Replacements in an antibody against a LytTR-type domain

The target was an HTH LytTR-type domain-containing protein from a Verrucomicrobiota bacterium. Its site was a face of strands and their adjoining loops, approached by an antibody Fv.

Target sequence: MKRADSPSKEAMQHAREHPAIKHGRTAARSDIDALRRRRARSHYLRRLVVKTGDKVVILKTGDIDAIESAGNYVAVQFGKESHILRASLSALAAQLDPKKFLRISRSAIVNLDHVKELLPMPKGEQAIVLHNGKHFAMTLDLHEAERALRFS

Starting design: VH: EVQLVESGGGLVQPGGSLRLSCVASGLTVSKHLMSWVRQAPGKGLEWVSAIGKSFGFTYYSDSVKGRFTISRDSSMNTLYLQMDSLRVEDTAVYFCARIFLGEDDDDDDDDDDFEYWGQGTLVTVSS VL: QSVVTQPPSVSAAPGQKVTISCSGGSFLTDDAFVSWYQQLPGTAPKLLIYDDNKRPSGIPDRFSGSKSGTSATLDITGLQTGDEADYYCGTIQEGTFYYVFGGGTKLTVL

The two are predicted to dock like this:
Amino acid sequence: MKRADSPSKEAMQHAREHPAIKHGRTAARSDIDALRRRRARSHYLRRLVVKTGDKVVILKTGDIDAIESAGNYVAVQFGKESHILRASLSALAAQLDPKKFLRISRSAIVNLDHVKELLPMPKGEQAIVLHNGKHFAMTLDLHEAERALRFS
Amino acid sequence: EVQLVESGGGLVQPGGSLRLSCVASGLTVSKHLMSWVRQAPGKGLEWVSAIGKSFGFTYYSDSVKGRFTISRDSSMNTLYLQMDSLRVEDTAVYFCARIFLGEDDDDDDDDDDFEYWGQGTLVTVSS
Amino acid sequence: QSVVTQPPSVSAAPGQKVTISCSGGSFLTDDAFVSWYQQLPGTAPKLLIYDDNKRPSGIPDRFSGSKSGTSATLDITGLQTGDEADYYCGTIQEGTFYYVFGGGTKLTVL
């Protein structure tokens, strides 16, 4: 199985005329499709690099608590700090590991490893609570959030 | 109609404390990034502090960091600025504002994304 | 400290055009989005322009904004006596939420 922790998961391009000749097993489409699906997994960001004034701050994504959009920006909560980046939340979400990060509303993403509890709120509202004590309203169904936590 | 109404300004000696309040109607303070902005007499605008949406994360200018504390009470729909260790240079009109940071393509509540300002409350720090 | 710079004052006659610049410092970068504010005497500021060049509903098109590199401008055409006010640019510095206003420009009409 080689090194399961391969340094790059950048998929080989799927040429129309796949050069499977060099693999010796060229005929089975199902084998090629399986390889494509395995290679379609993306590189996910391990770090955010944030320029702030006269310095550069490095944020390990695993230490991010949550990300919230605000206009043209996202606010990245990182321990006791908050960092603002000019970014689209959707574009950033696509670069984050979906096993680690869950989009809980159109404007918020949470780190599943930092979730403390899920709360039903008055009037059918729902909230997700992090270990740092902060909580967010979410539009995601409670059962869907529970599933994500179980399988993360 | 959105209204932001500041109160709690007044005369205070250097080293003293004041708490400003901003009562909102037509706008839910916990759903927006809310700010305090000040303007010294005859001077320009200076951003002071902000509090984030659901996170409630707080932000401060260097001139007030460690002396001022922004907070809110969602049940009262009210934004606060606790000002401690006041200095003469803190003399200003203090505005409560929702500063618009641009259209949020990821949030479809665009009709509620306008900028709003209160009329301000005067803080005078004088020995 | 870096300060976002505006001319202290500008003046023109009714019907003419004025241009107010906003430049400089570590706060106005290539990537910054610039807003413009009008403050009439004795009032709170009012948003004129956001995202460099967009107008909120109700702002007439004789107010226009633009940005090139680290410099931004507000143009006011068809100048009216009611436009006499202070004008500020504003932006966020990336990295931390730190909103910065320019020093302000007093517009005198005639």

Heavy and light chain residues carry the prefixes H: and L:, target residues have none, and numbering is sequential along each chain. Nothing was measured, and all structures and effects on binding were computed. Each variant was made from the best design so far, called the reference, and compared with it.

The first variant was H:L101F, in CDR-H3. The leucine had rested against A70 and made backbone hydrogen bonds with N72. The variant ranked worse. Phenylalanine kept one bond to N72 but lost the A70 contact, and H:F57 came away from E81 and S82. The larger ring may have altered how the antibody sat.

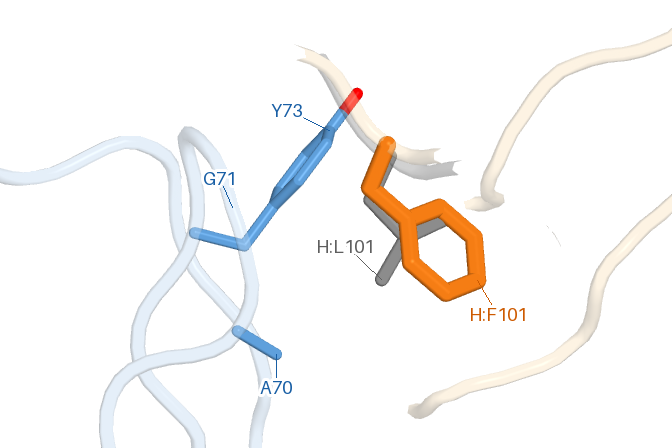
H:L101F near A70, G71 and Y73, with the old binder laid onto the new pose, the old side chain gray, the new one orange and target residues blue. Each close-up shows one of several predicted models, with close polar atoms joined by dashes; only those that persist from model to model count as bonds in the text.

L:D51V replaced a CDR-L2 aspartate that hydrogen-bonded to N72. Computed binding went down. Valine only grazed N72, and H:L101 also lost a bond to that residue. The exposed amide of N72 probably favored a polar partner, which valine could not provide.

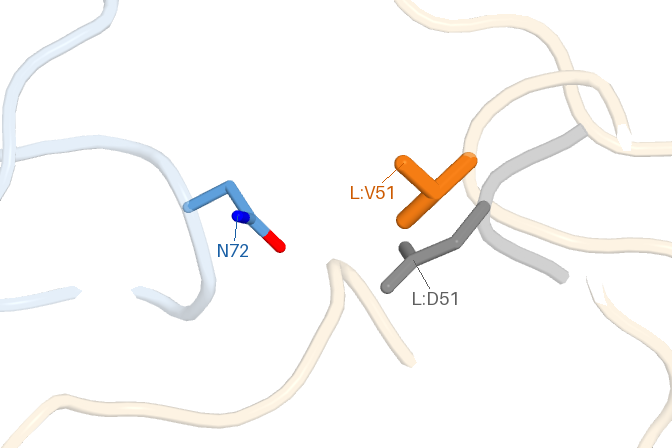
L:D51V beside N72.

L:A32V enlarged a CDR-L1 alanine that had only brushed R86. This variant ranked better and became the reference. Valine made just a faint contact with Y73, but the pose shifted: a backbone hydrogen bond to R86 passed from L:D31 to L:D30, L:E94 met K51, and H:D106 packed against S90. The benefit was probably indirect, through the seating of the loop.

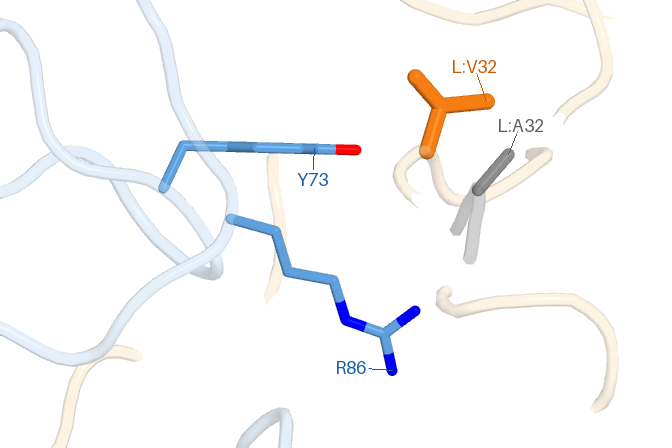
L:A32V with Y73 and R86.

H:S54D and H:G102D came together. The CDR-H2 serine had hydrogen-bonded to E68 and touched F136, while the CDR-H3 glycine lay lightly against G71 and N72. Predicted binding was far weaker. In a shifted pose, H:D54 bonded to S105 and S107 instead, H:D102 hardly reached G71, and H:K53 lost its bond to the S69 backbone. Repulsion between the new aspartate and E68 was plausible, though neither replacement was tested alone.

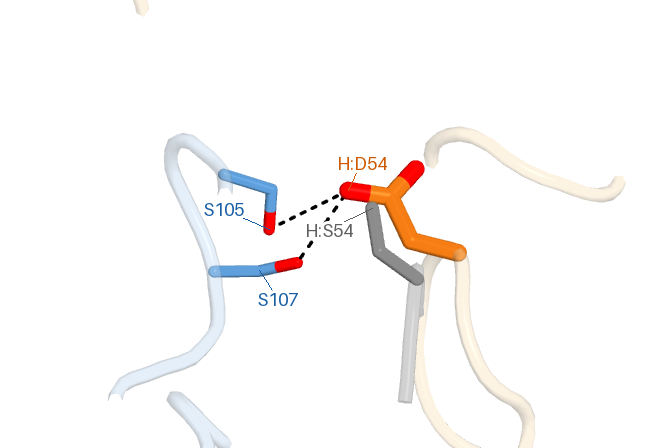
H:S54D with S105 and S107, the old binder laid onto the new pose.

The next variant combined H:F57H, L:Y50K, L:K54R and L:E94K. H:F57 had packed against Q77 and S82, and L:E94 against K51, while the other two had no lasting target contact. It ranked far lower. The histidine only skimmed K134, L:K94 only skimmed T52, and L:K50 and L:R54 stayed off the target. Losing the phenyl ring's packing or bringing a positive charge toward K51 could each have contributed.

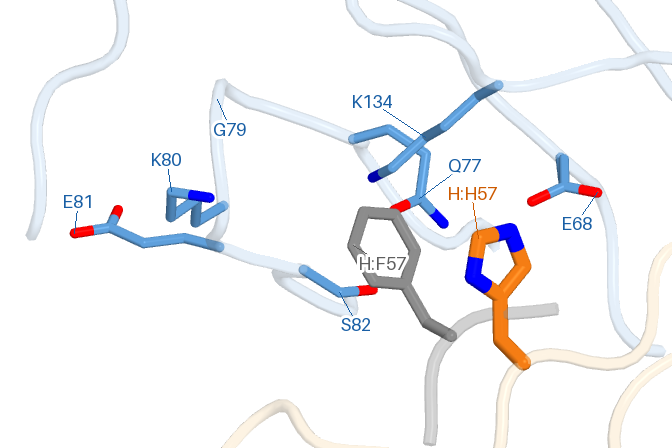
H:F57H among target residues including E68, Q77, S82 and K134.

H:L101Q was paired with H:G102T. In this reference the leucine touched both A70 and Y73 and bonded to N72 through its backbone, and the glycine sat at the edge of G71 and N72. Computed binding went down sharply. Both new residues made only glancing contacts, and H:D104 lost its hydrogen bond to S69. A branched threonine may have denied the loop a backbone shape open to glycine, but its effect could not be separated from the glutamine's.

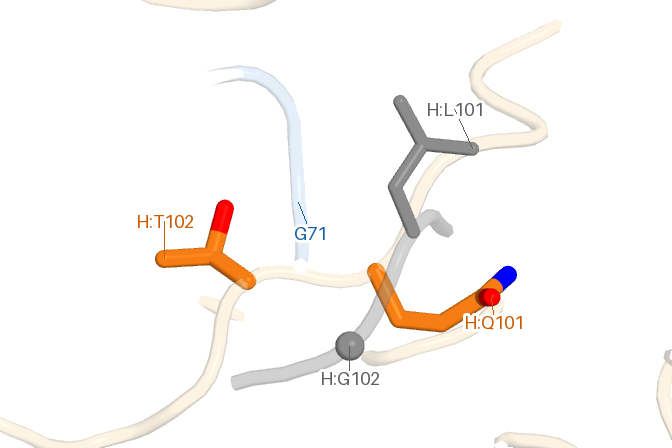
H:L101Q and H:G102T near G71, the old binder laid onto the new pose.

H:E103K and L:E94L replaced two glutamates, the first barely reaching G71 and N72 and the second, in CDR-L3, lying against K51. Predicted binding was stronger, and both were carried forward. The lysine remained peripheral, whereas the leucine packed against Y73, and H:K53 gained a hydrogen bond to S69. A nonpolar side chain likely suited the tyrosine ring, although the charge reversal in the acidic CDR-H3 might also have helped.

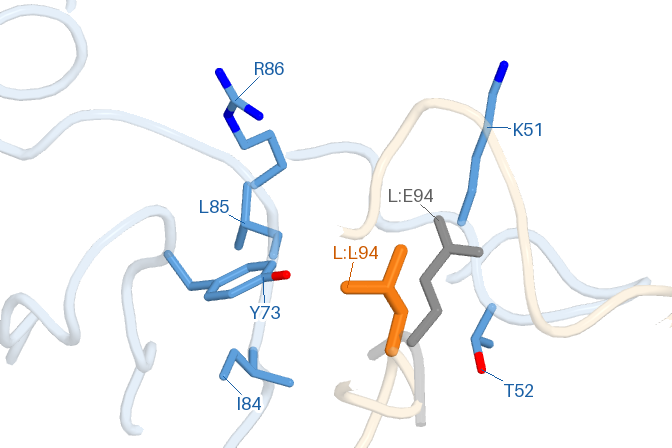
L:E94L with K51, Y73, L85 and neighboring target residues.

H:L101K again replaced the leucine that touched A70, Y73 and N72. The ranking was about the same, so the reference stayed. Lysine merely brushed G71 and N72, and H:K53 and H:S54 lost contacts with E68. Meanwhile H:L33 took up A70, H:K53 reached S107 and H:S54 met F136. These gains may have offset the losses, suggesting that the leucine's contacts were not indispensable.

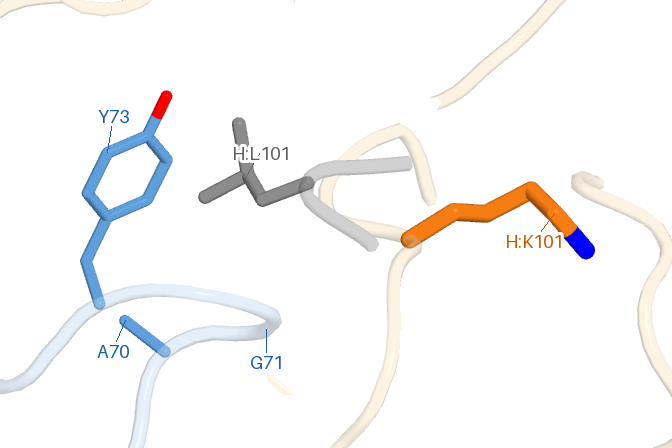
H:L101K near A70, G71 and Y73.

H:D106T removed a CDR-H3 aspartate that formed a salt bridge with R103 and a hydrogen bond with S90. Computed binding hardly moved, and the replacement was set aside. Threonine lay against R106 and made a backbone hydrogen bond with it, while H:D105 took over the bond to S90. The loop apparently had enough alternative polar contacts to spare that salt bridge.

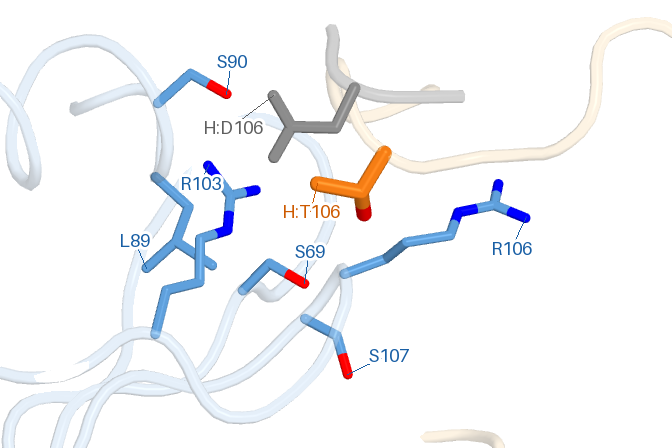
H:D106T with target residues including S90, R103 and R106.

H:L101D was combined with L:G95A. The leucine had its contacts with A70, Y73 and N72, and the CDR-L3 glycine shared a backbone-to-backbone hydrogen bond with I84. The pair ranked far worse. Aspartate retained N72 and Y73 but not A70, and alanine touched T52 without the I84 bond. Both H:F57 and H:Y59 left S82. The cost could have come from a carboxylate in a partly nonpolar spot, from disturbed backbone pairing at I84, or from both.

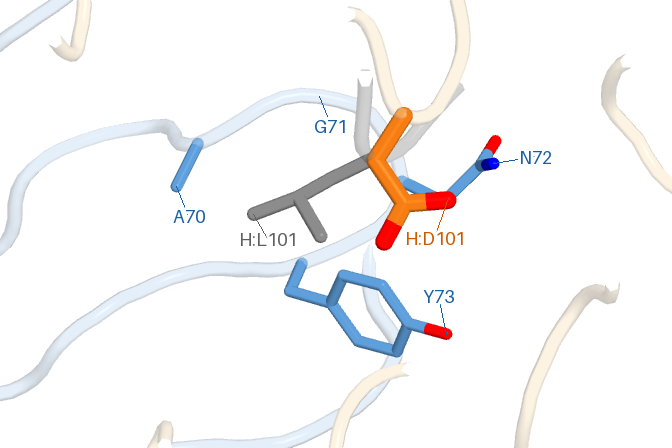
H:L101D with A70, G71, N72 and Y73.

H:T58Y changed a CDR-H2 threonine with no regular target contact. Predicted binding was essentially unchanged, and the reference was kept. Tyrosine only grazed Q77 and S82. The pose shifted, bringing H:F57 onto A66, I67 and E68 while H:K53 and H:F55 lost contacts around E68 and S69, in what looked like an even trade.

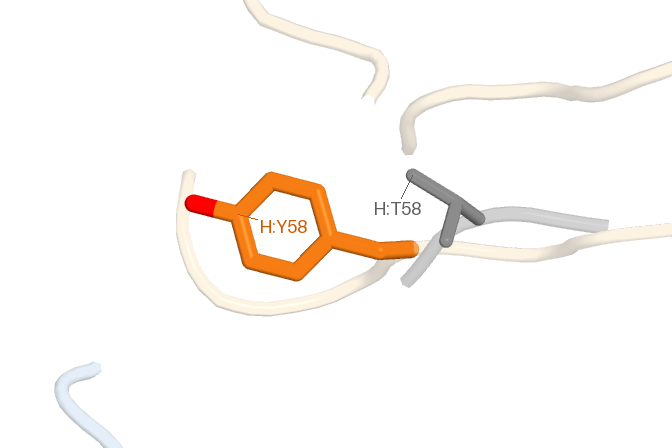
H:T58Y, with no target residue close enough to be drawn.

H:D105Y replaced a CDR-H3 aspartate that rested on S88 and hydrogen-bonded to it. The variant ranked level with the reference and was not kept. Tyrosine found no stable partner, while H:D104 gained packing on G71 and H:D107 on S107. The S88 bond therefore seemed expendable.

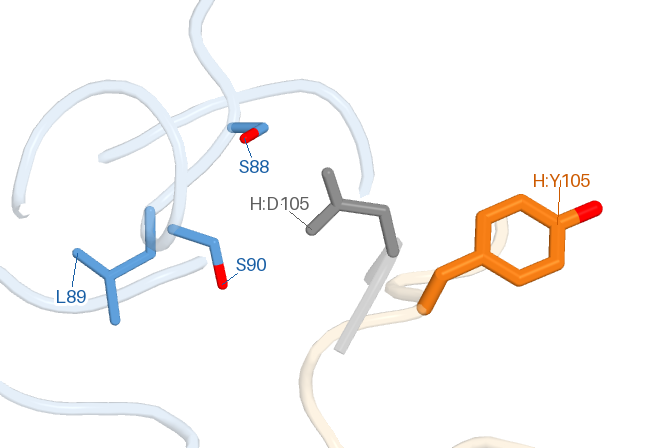
H:D105Y near S88, L89 and S90.

Another variant joined H:K53A, H:L101F, H:D105L and L:G95Y. H:K53 had packed against E68 and bonded to S69, H:L101 had touched A70, Y73 and N72, H:D105 had bonded to S88, and L:G95 had paired with the I84 backbone. It ranked much lower. Alanine made only a backbone bond to E68, and H:L105 was off the target. Yet H:F101 preserved the leucine's contacts this time, and L:Y95 kept the I84 bond while adding T52, K55, V57 and H83. Losing the lysine beside acidic E68 was one possible cause, but the contacts did not fully explain the drop.

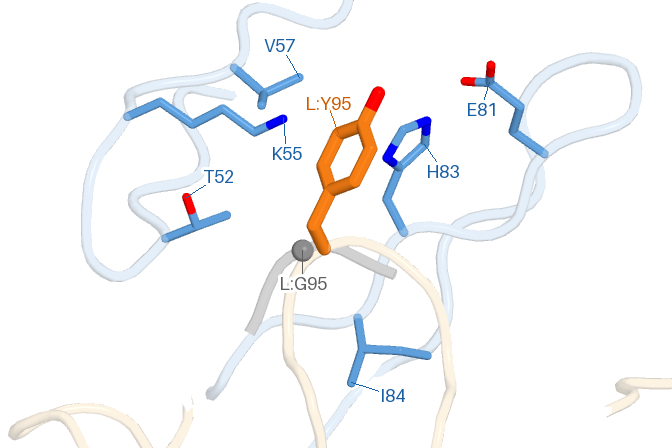
L:G95Y with target residues including T52, K55, V57, H83 and I84.

H:F55L, H:T58Y, H:D106T and L:F97K were introduced together. H:F55 had packed against E68 and F136 with a backbone bond to E68, H:T58 had no steady contact, H:D106 had engaged S90 and R103, and L:F97 had lain on I84. Computed binding went up, and all four were kept. H:L55 only brushed F136, H:Y58 only brushed S82, and L:K97 was clear of the target. H:T106 bonded to S69 and R106 and touched L89, while H:F57 gained E68 and A75, and H:L33 gained A70. The smaller leucine may have made room for H:F57 on the strands. H:T58Y and H:D106T had each been neutral alone, and no single replacement could be credited.

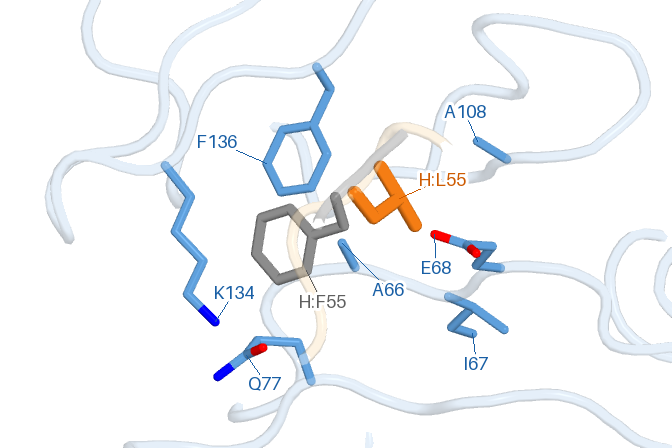
H:F55L with target residues including A66, E68, K134 and F136.

That variant was the best overall and ranked far better than the start, with a confidently predicted interface. It carried H:F55L, H:T58Y, H:E103K, H:D106T, L:A32V, L:E94L and L:F97K.

Final design: VH: EVQLVESGGGLVQPGGSLRLSCVASGLTVSKHLMSWVRQAPGKGLEWVSAIGKSLGFYYYSDSVKGRFTISRDSSMNTLYLQMDSLRVEDTAVYFCARIFLGKDDTDDDDDDDFEYWGQGTLVTVSS VL: QSVVTQPPSVSAAPGQKVTISCSGGSFLTDDVFVSWYQQLPGTAPKLLIYDDNKRPSGIPDRFSGSKSGTSATLDITGLQTGDEADYYCGTIQLGTKYYVFGGGTKLTVL

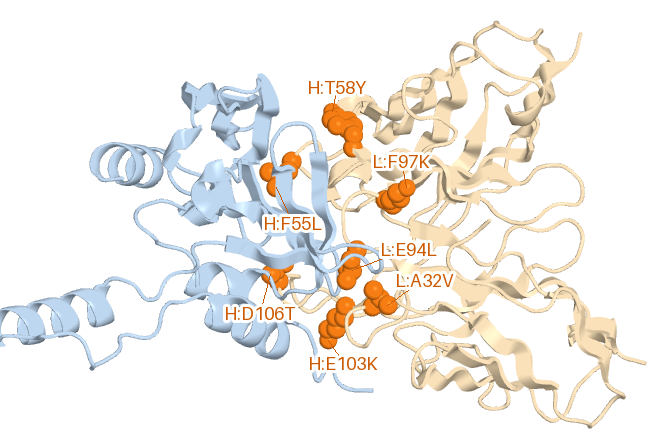
The final complex, with the target pale blue, the binder pale orange and side chains that differ from the start as orange spheres.

The predictions favored nonpolar cover over the target's strands: a phenyl ring at H:57 across A66 to E68, A75 to Q77 and F136, and leucine at L:94 against Y73 and L85, with H:Y59 and L:I92 on I84. Around this lay polar anchors, namely lysine at H:53 for E68 and S69, aspartate at L:51 for N72, and H:D108 paired with R106. CDR-L1 covered R86, with valine preferred to alanine at L:32. Leucine at H:101 was never bettered, though lysine was tolerated, and the aspartates at H:105 and H:106 were individually dispensable. The predictions argued against valine at L:51 and phenylalanine at H:101. Less certainly, since those replacements came in groups, they also argued against an acid facing E68 and against replacing the glycines at H:102 and L:95.